Scientist: The target is a bacterial acylphosphatase: MSATRTVSVIITGRVQGVSYRAWTQAEARVRGLSGFVRNQDDGSVEALFSGPAEVVDQMVALCRSGPPSARVSDISVREGGDPPDTSQFEVLRR

The starting antibody Fv, numbered sequentially along each chain, is: VH: QVQLQQSGPRLVRPSQTLSLTCAISGDSISNSKVIWSWIRQSPSRGLEWLGRTLYYNSWRNDYAVSVKSRITVNPDTSRNQFTLQLNSVTPEDTALYYCARDTETRPGTFTFAFDYWGQGTLVTVSS VL: QSALTQPASVSGSPGQSITISCTGTSSDDDYGGYVNWYQQHPDKAPKVLLYEYDKRPSGVSSRFSGSKSGNTASLTISGLQAEDQADYHCSSFVYDGELVFGGGTKLTVL

Predicted starting complex, target first:
Amino acid sequence: MSATRTVSVIITGRVQGVSYRAWTQAEARVRGLSGFVRNQDDGSVEALFSGPAEVVDQMVALCRSGPPSARVSDISVREGGDPPDTSQFEVLRR
Amino acid sequence: QVQLQQSGPRLVRPSQTLSLTCAISGDSISNSKVIWSWIRQSPSRGLEWLGRTLYYNSWRNDYAVSVKSRITVNPDTSRNQFTLQLNSVTPEDTALYYCARDTETRPGTFTFAFDYWGQGTLVTVSS
Amino acid sequence: QSALTQPASVSGSPGQSITISCTGTSSDDDYGGYVNWYQQHPDKAPKVLLYEYDKRPSGVSSRFSGSKSGNTASLTISGLQAEDQADYHCSSFVYDGELVFGGGTKLTVL
């Protein structure tokens, strides 16, 4: 039985304007993860992934590549945080 | 060689349910590296993706917003097939319906790159 | 959410190069994700020509190439041949797990 794991990530690099949020939502939904993704004002992308631990790890690993046009410099991962209230994976557009 | 063979009725009355079947050979409906979709085509709206079913640790479905309230896509592992059910049809649902396979384009990534398609089923919704 | 816009038709003579555009109408830089291209001959299912803007599946001629600039993806067919006469569709995924198709482009080879 995989325990539910929730991680918050900050993704930096050339990650806005390259379809990063749409890609993240699509791949998280395929994997049944809940959470969100959004652009930050400083040019980074923030995401929260919640689901089975090994699936969350797979999703975080995919974020290092991202969509084809992305150039990821770094991913900062923080364990924990509040699990989302919903089973959906949302793009927060503001 | 992967083949998708479609079957189902070609005439459906308004308000009834449209049901189509896509039988798979050369692959498994439970293959976690592919995703199975229904797509339709009409002269007025062109190609429209309707929904998909996939197996990744469990079964999941996604549906297009335009049909979300009326559509169900069901996998059938014992028959290696998947079905489309579209409830409460109107003449605007008249179209050529296709099933299609979406395959991994990069490890762990799916981009709706449909590599195999069924032959198509023209469904007319008419009184 | 914005639809993908393609020209309704394009024409060219054998041996020429032609380009078909596929443009997202939204200013949101996440619209239009990966663009795929499909060729569809009359009475046939579409066949994938390109995925992820410019990647060719095995068996697709190098005469088909793709590019993107901003919200616009382009399919270029070089050395135009009579068999290239077909409908060409672009697709891309958008938010909320949806796929959208462009309206399609009818290519006439003169």

Where do they meet?

Colleague: Mainly along the target helix spanning R21 to R31. The light chain meets target R21, W23 and R29, and the heavy chain surrounds target V30 and R31. All structures and binding outcomes here are computed predictions, not measurements.

Scientist: What is the impact of heavy-chain N57→G with light-chain G32→R and Y34→R?

Colleague: Predicted binding strength decreases sharply. Light-chain Y34 originally hydrogen-bonds to target W23 and lies against W23, P67 and P68, while the other two residues only graze the target. The mutant has no reliable pose. Arginine may suit that nonpolar patch poorly, but no substitution is isolated.

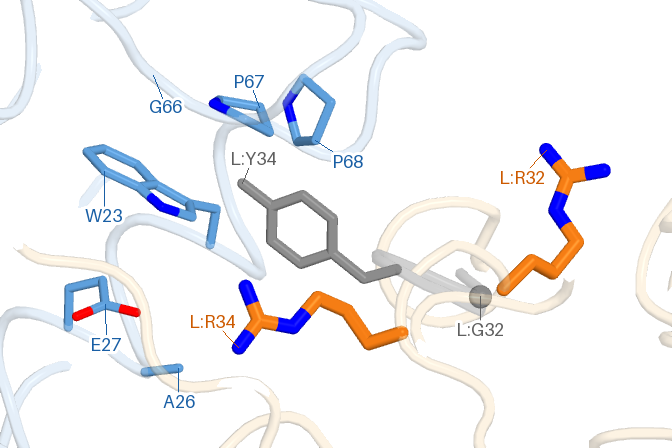
Light-chain Y34→R and G32→R near target W23, P67 and P68, with old side chains gray, new ones orange and target residues blue. Dashes in these pictures mark polar contacts in a single prediction; the description keeps to bonds found in a majority of the models.

Scientist: Do light-chain D29→S, Y95→S and D96→Y improve or worsen binding?

Colleague: They greatly worsen predicted binding. The aspartates form salt bridges to target R21 and R29, respectively, and the tyrosine rests against target R21, A22, V91 and R93. No convincing complex emerges without them, perhaps because charge pairing and packing disappear together.

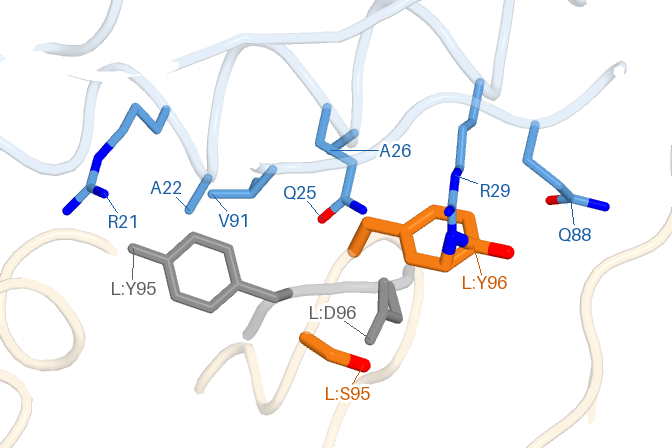
Light-chain D96→Y and Y95→S near target R21, Q25, R29 and V91.

Scientist: How does heavy-chain R60→T fare against the running best, still the starting design?

Colleague: It is predicted to fare far worse. The arginine leans on target G32, and the mutant cannot be placed confidently. The shorter threonine may leave that edge unsupported in this background.

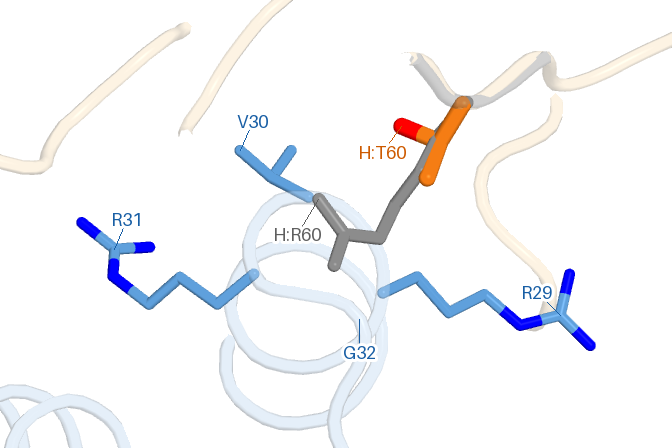
Heavy-chain R60→T laid onto the earlier pose, beside target R29 to G32.

Scientist: What does light-chain G33→F do to binding strength?

Colleague: It is essentially unaffected in the prediction. A glancing contact with target S19 becomes a hydrogen bond through the binder's backbone, but the ring finds no steady packing. The starting design stays.

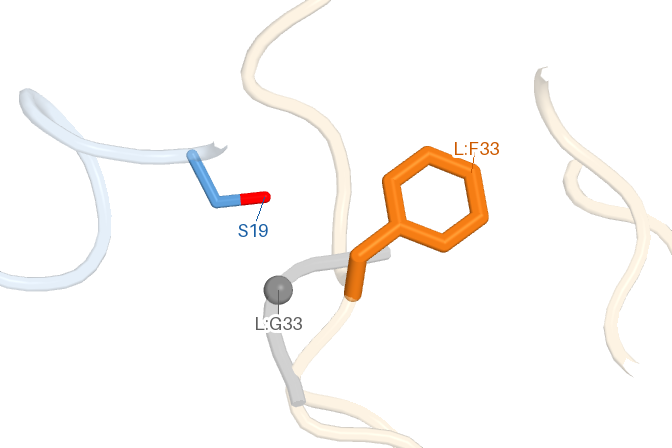
Light-chain G33→F beside target S19.

Scientist: Do heavy-chain R52→Q and R106→N with light-chain F93→E help or hurt?

Colleague: They hurt predicted binding badly. Originally, heavy-chain R52 skims target A26 and V30, heavy-chain R106 hydrogen-bonds to the target G66 backbone, and light-chain F93 covers target A22, W23 and A26. The mutant lacks a dependable pose. A charge on that nonpolar face is one plausible cause.

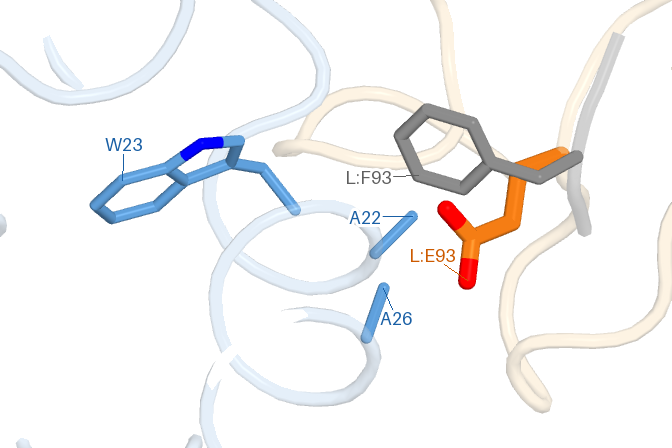
Light-chain F93→E laid onto the earlier pose, against target A22, W23 and A26.

Scientist: How does light-chain D96→Q compare?

Colleague: It is predicted to fare about equally, and is not kept. Hydrogen bonds to target Q25 and R29 and the salt bridge to R29 fade to faint contact. New contacts elsewhere, including light-chain backbone hydrogen bonds to target S19, may compensate.

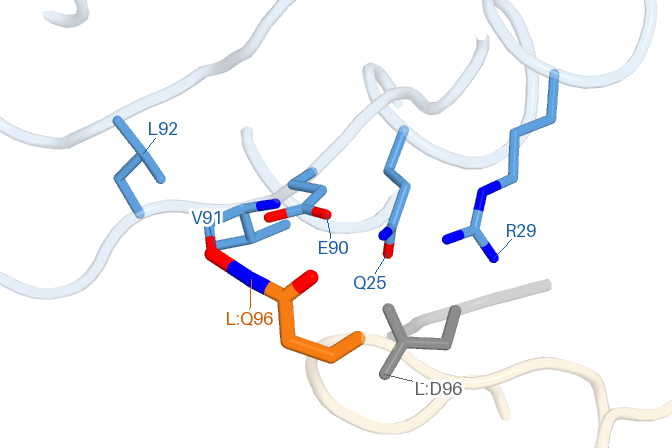
Light-chain D96→Q near target Q25, R29 and E90.

Scientist: What is the impact of heavy-chain R60→D?

Colleague: Predicted binding strength drops steeply. Packing against target G32 gives way to an uncertain pose. Neutral threonine also does poorly here, so lost reach or lost positive charge is a likelier explanation than the added acid alone.

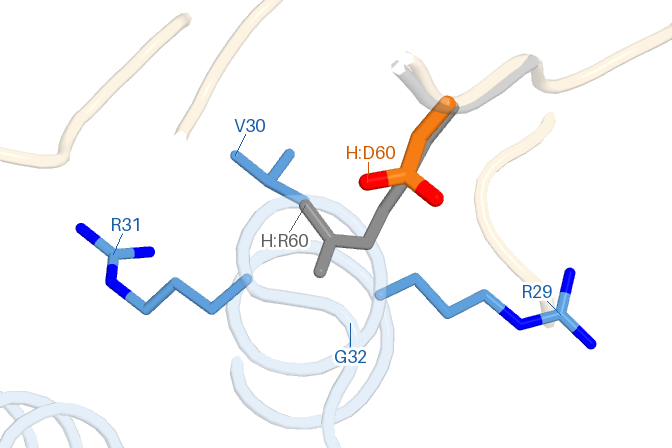
Heavy-chain R60→D laid onto the earlier pose, beside target R29 to G32.

Scientist: Does heavy-chain L54→E improve or worsen binding?

Colleague: It greatly worsens modelled binding. Leucine sits against target V30, and glutamate yields no trustworthy pose. A carboxylate beside valine would probably shed water without gaining a partner.

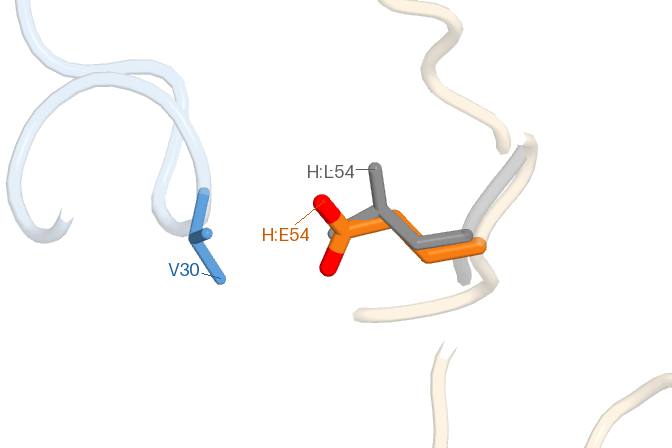
Heavy-chain L54→E laid onto the earlier pose, beside target V30.

Scientist: How do heavy-chain R60→T and E104→Y with light-chain G33→F fare?

Colleague: They fare better in the prediction and become the running best. Light-chain F33 now nestles against target S19, W23, P67 and P68. Heavy-chain T60 only skims target V30 to G32, and heavy-chain Y104 brushes target R31. Heavy-chain I35 gains contact with target V30, while light-chain D29 loses its salt bridge. Alone, the threonine is damaging and the phenylalanine neutral, so their effects seem to depend on context.

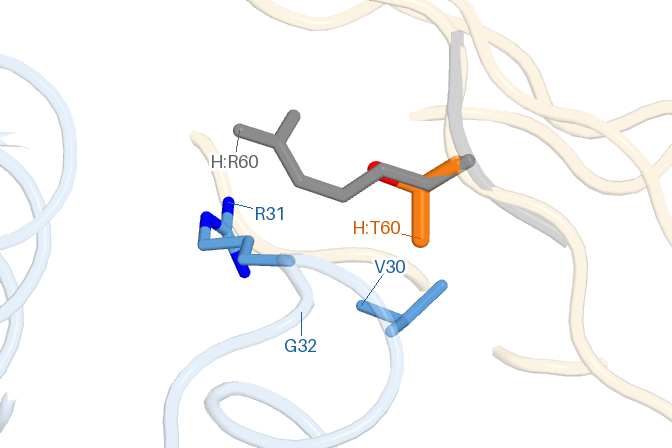
Heavy-chain R60→T near target V30, R31 and G32, with the old binder laid onto the new pose.

Scientist: From there, what is the effect of heavy-chain G108→R with light-chain D30→Q and E52→M?

Colleague: Computed binding strength falls sharply. In the running best, the glycine's backbone hydrogen-bonds to target R31, the aspartate bonds to the target S19 backbone and pairs with R21, and the glutamate grazes target P68. The mutant has no reliable pose; crowding or lost charge pairing could be responsible.

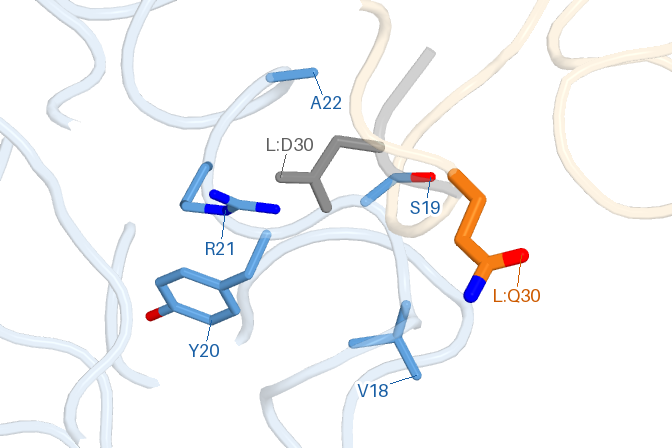
Light-chain D30→Q laid onto the earlier pose, near target S19, R21 and A22.

Scientist: Can you tell me whether heavy-chain F112→K helps or hurts?

Colleague: It hurts predicted binding severely. The ring covers target A26 and V30, whereas lysine gives no convincing complex. Those small nonpolar side chains presumably offer nothing to offset burying a charge.

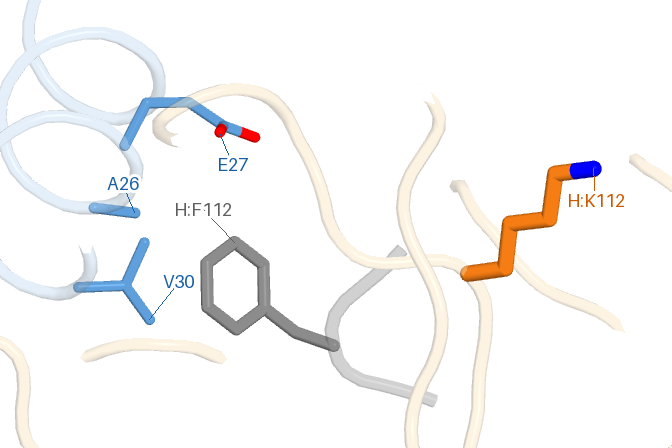
Heavy-chain F112→K laid onto the earlier pose, near target A26, E27 and V30.

Scientist: How does light-chain G32→F fare?

Colleague: About equally, by prediction, so the running best stands. Glycine has no steady contact and phenylalanine merely brushes target S19, suggesting a peripheral position.

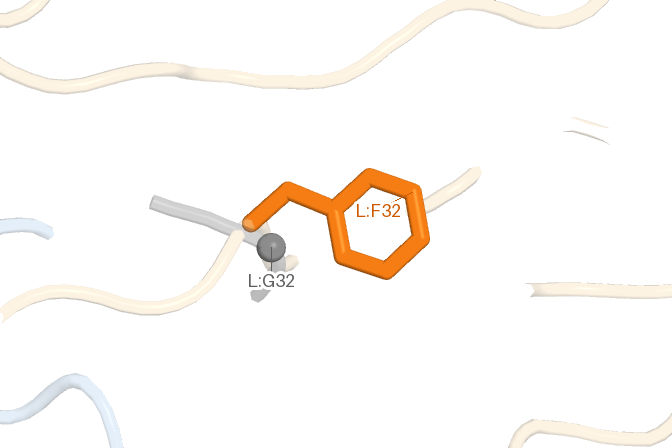
Light-chain G32→F, with no target residue close enough to draw.

Scientist: What is the impact of the reversal, light-chain F33→G?

Colleague: Predicted binding strength decreases. Packing across target S19, W23, P67 and P68 dwindles to light contact with S19 and P68, although light-chain D29 regains its salt bridge to target R21. This isolates a contribution from the ring in this background, and it stays.

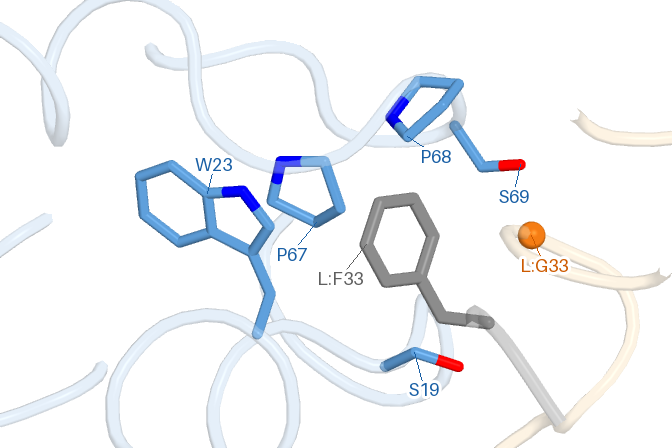
Light-chain F33→G near target S19, W23, P67 and P68.

Scientist: Does heavy-chain L54→N improve or worsen binding?

Colleague: It improves predicted binding, giving a new running best. Leucine's packing against target V30 is exchanged for a hydrogen bond to that residue's backbone. A neutral amide can donate a hydrogen bond and a carboxylate cannot, which may explain the contrast with glutamate.

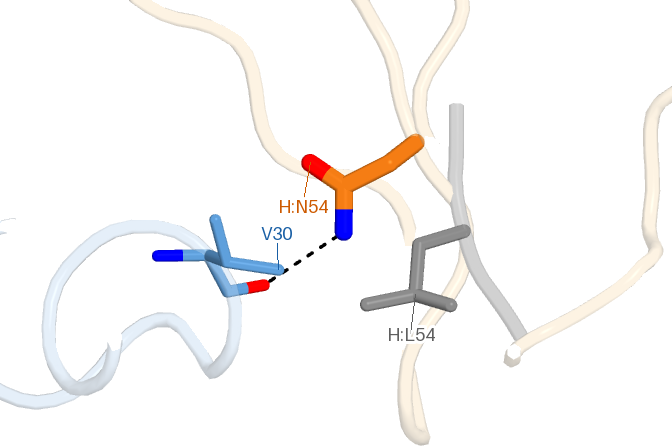
Heavy-chain L54→N beside target V30.

Scientist: How does heavy-chain G108→A with light-chain F33→P and Y95→E compare?

Colleague: It is predicted to fare far worse, and the pose shifts. Alanine loses glycine's faint contacts with target E27, R31 and L62. Proline, which lacks a backbone NH, loses the backbone hydrogen bond to target S19, and glutamate gives up tyrosine's packing against target V91 and R93. The blame cannot be divided among them.

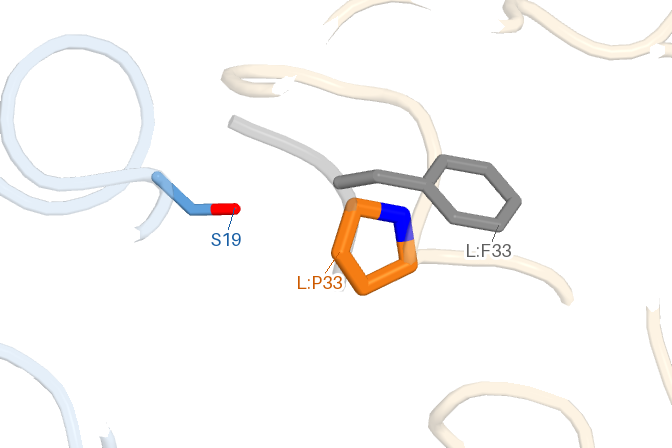
Light-chain F33→P beside target S19.

Scientist: What does light-chain F93→D do to binding strength?

Colleague: It decreases greatly in the prediction. The ring rests on target A26, and aspartate leaves no dependable pose. This single substitution supports the earlier suspicion that acids suit this face poorly.

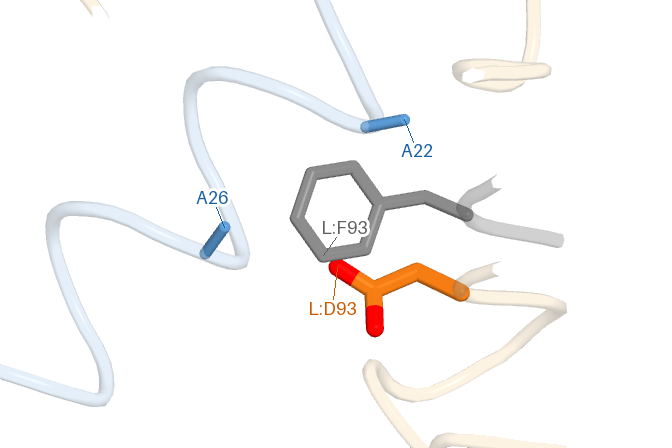
Light-chain F93→D near target A22 and A26.

Scientist: Do heavy-chain S58→K and Y104→I with light-chain G32→N improve or worsen binding?

Colleague: They improve predicted binding and are carried forward. Lysine reaches target G32, where serine has no steady contact, and neighbouring heavy-chain N57 gains a hydrogen bond to the target R31 backbone and packing against target P52. Heavy-chain position 104 still lacks steady contact, and light-chain position 32 still grazes target S19. Lysine's reach may matter, but no mutant tests it alone.

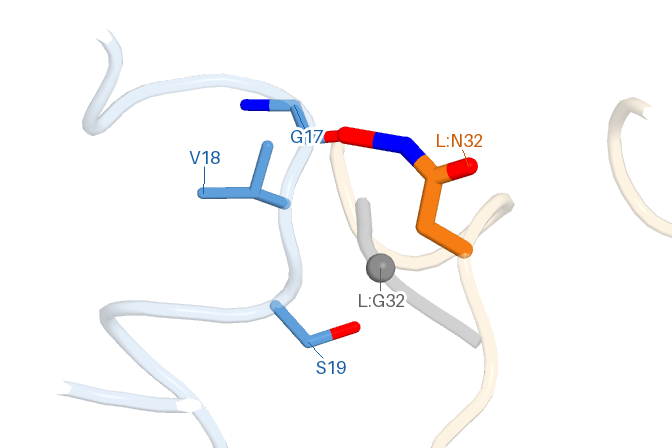
Light-chain G32→N near target G17, V18 and S19, with the old binder laid onto the new pose.

Scientist: How do heavy-chain N54→L, F110→N and F112→I fare?

Colleague: Far worse, by prediction. Leucine still touches target V30 but loses the hydrogen bond. Heavy-chain F110 and F112 together cover target A26, V30 and R31, with the former's backbone bonding to target E27, and neither replacement holds a steady contact. Even nonpolar isoleucine loses touch, suggesting that size and shape matter, though the effects are not separated.

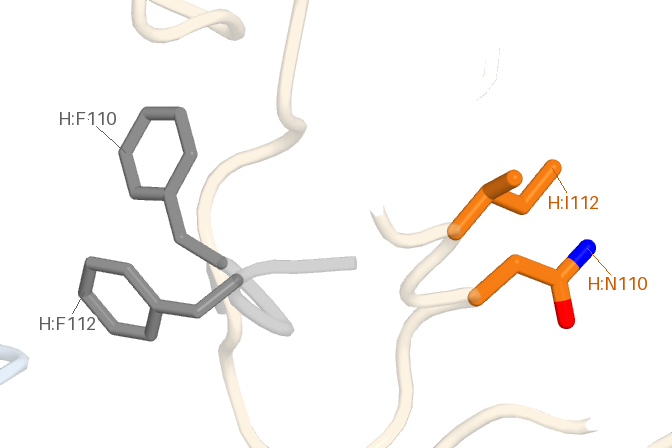
Heavy-chain F110→N and F112→I, with the old binder laid onto the new pose and no target residue close enough to draw.

Scientist: Which design is best overall?

Colleague: The one carrying heavy-chain L54→N, S58→K, R60→T and E104→I with light-chain G32→N and G33→F. Its predicted binding is far better than the starting design's, and its modelled interface is confident.

Its sequence is: VH: QVQLQQSGPRLVRPSQTLSLTCAISGDSISNSKVIWSWIRQSPSRGLEWLGRTNYYNKWTNDYAVSVKSRITVNPDTSRNQFTLQLNSVTPEDTALYYCARDTITRPGTFTFAFDYWGQGTLVTVSS VL: QSALTQPASVSGSPGQSITISCTGTSSDDDYNFYVNWYQQHPDKAPKVLLYEYDKRPSGVSSRFSGSKSGNTASLTISGLQAEDQADYHCSSFVYDGELVFGGGTKLTVL

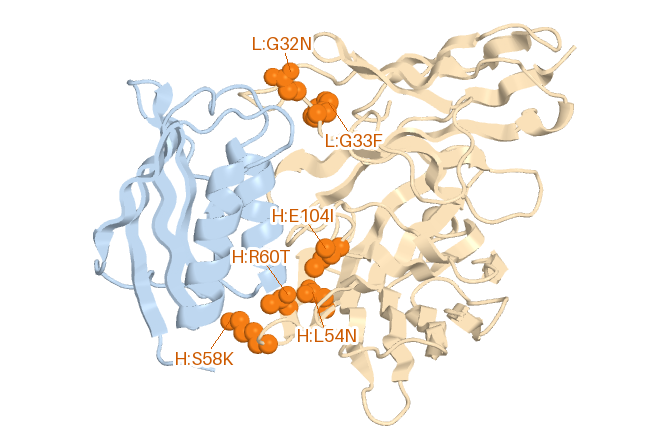
The final complex, with the target pale blue, the binder pale orange and side chains that differ from the start as orange spheres.

Scientist: What does this target want from a binder?

Colleague: The predictions favor aromatic cover for the helix's nonpolar face: light-chain F93 over target A22, W23 and A26, and heavy-chain F110 and F112 around target V30. Alongside, they favor neutral hydrogen-bonding partners for the target backbone, most clearly heavy-chain N54 at target V30, with heavy-chain N57 at target R31.

At the edges, the best design keeps light-chain Y34 against target P68, light-chain Y95 against target R21 and V91, and heavy-chain K58 against target G32. Aspartates pair with target R21, R29 and R93, although light-chain D96 looks replaceable by glutamine in the starting design. Light-chain F33 helps in one background, but its packing does not persist in the final model.

The predictions argue against charge on the nonpolar face, as with acids at heavy-chain 54 or light-chain 93 and lysine at heavy-chain 112. They also disfavor shortening heavy-chain R60 on its own, or removing several established contacts at once.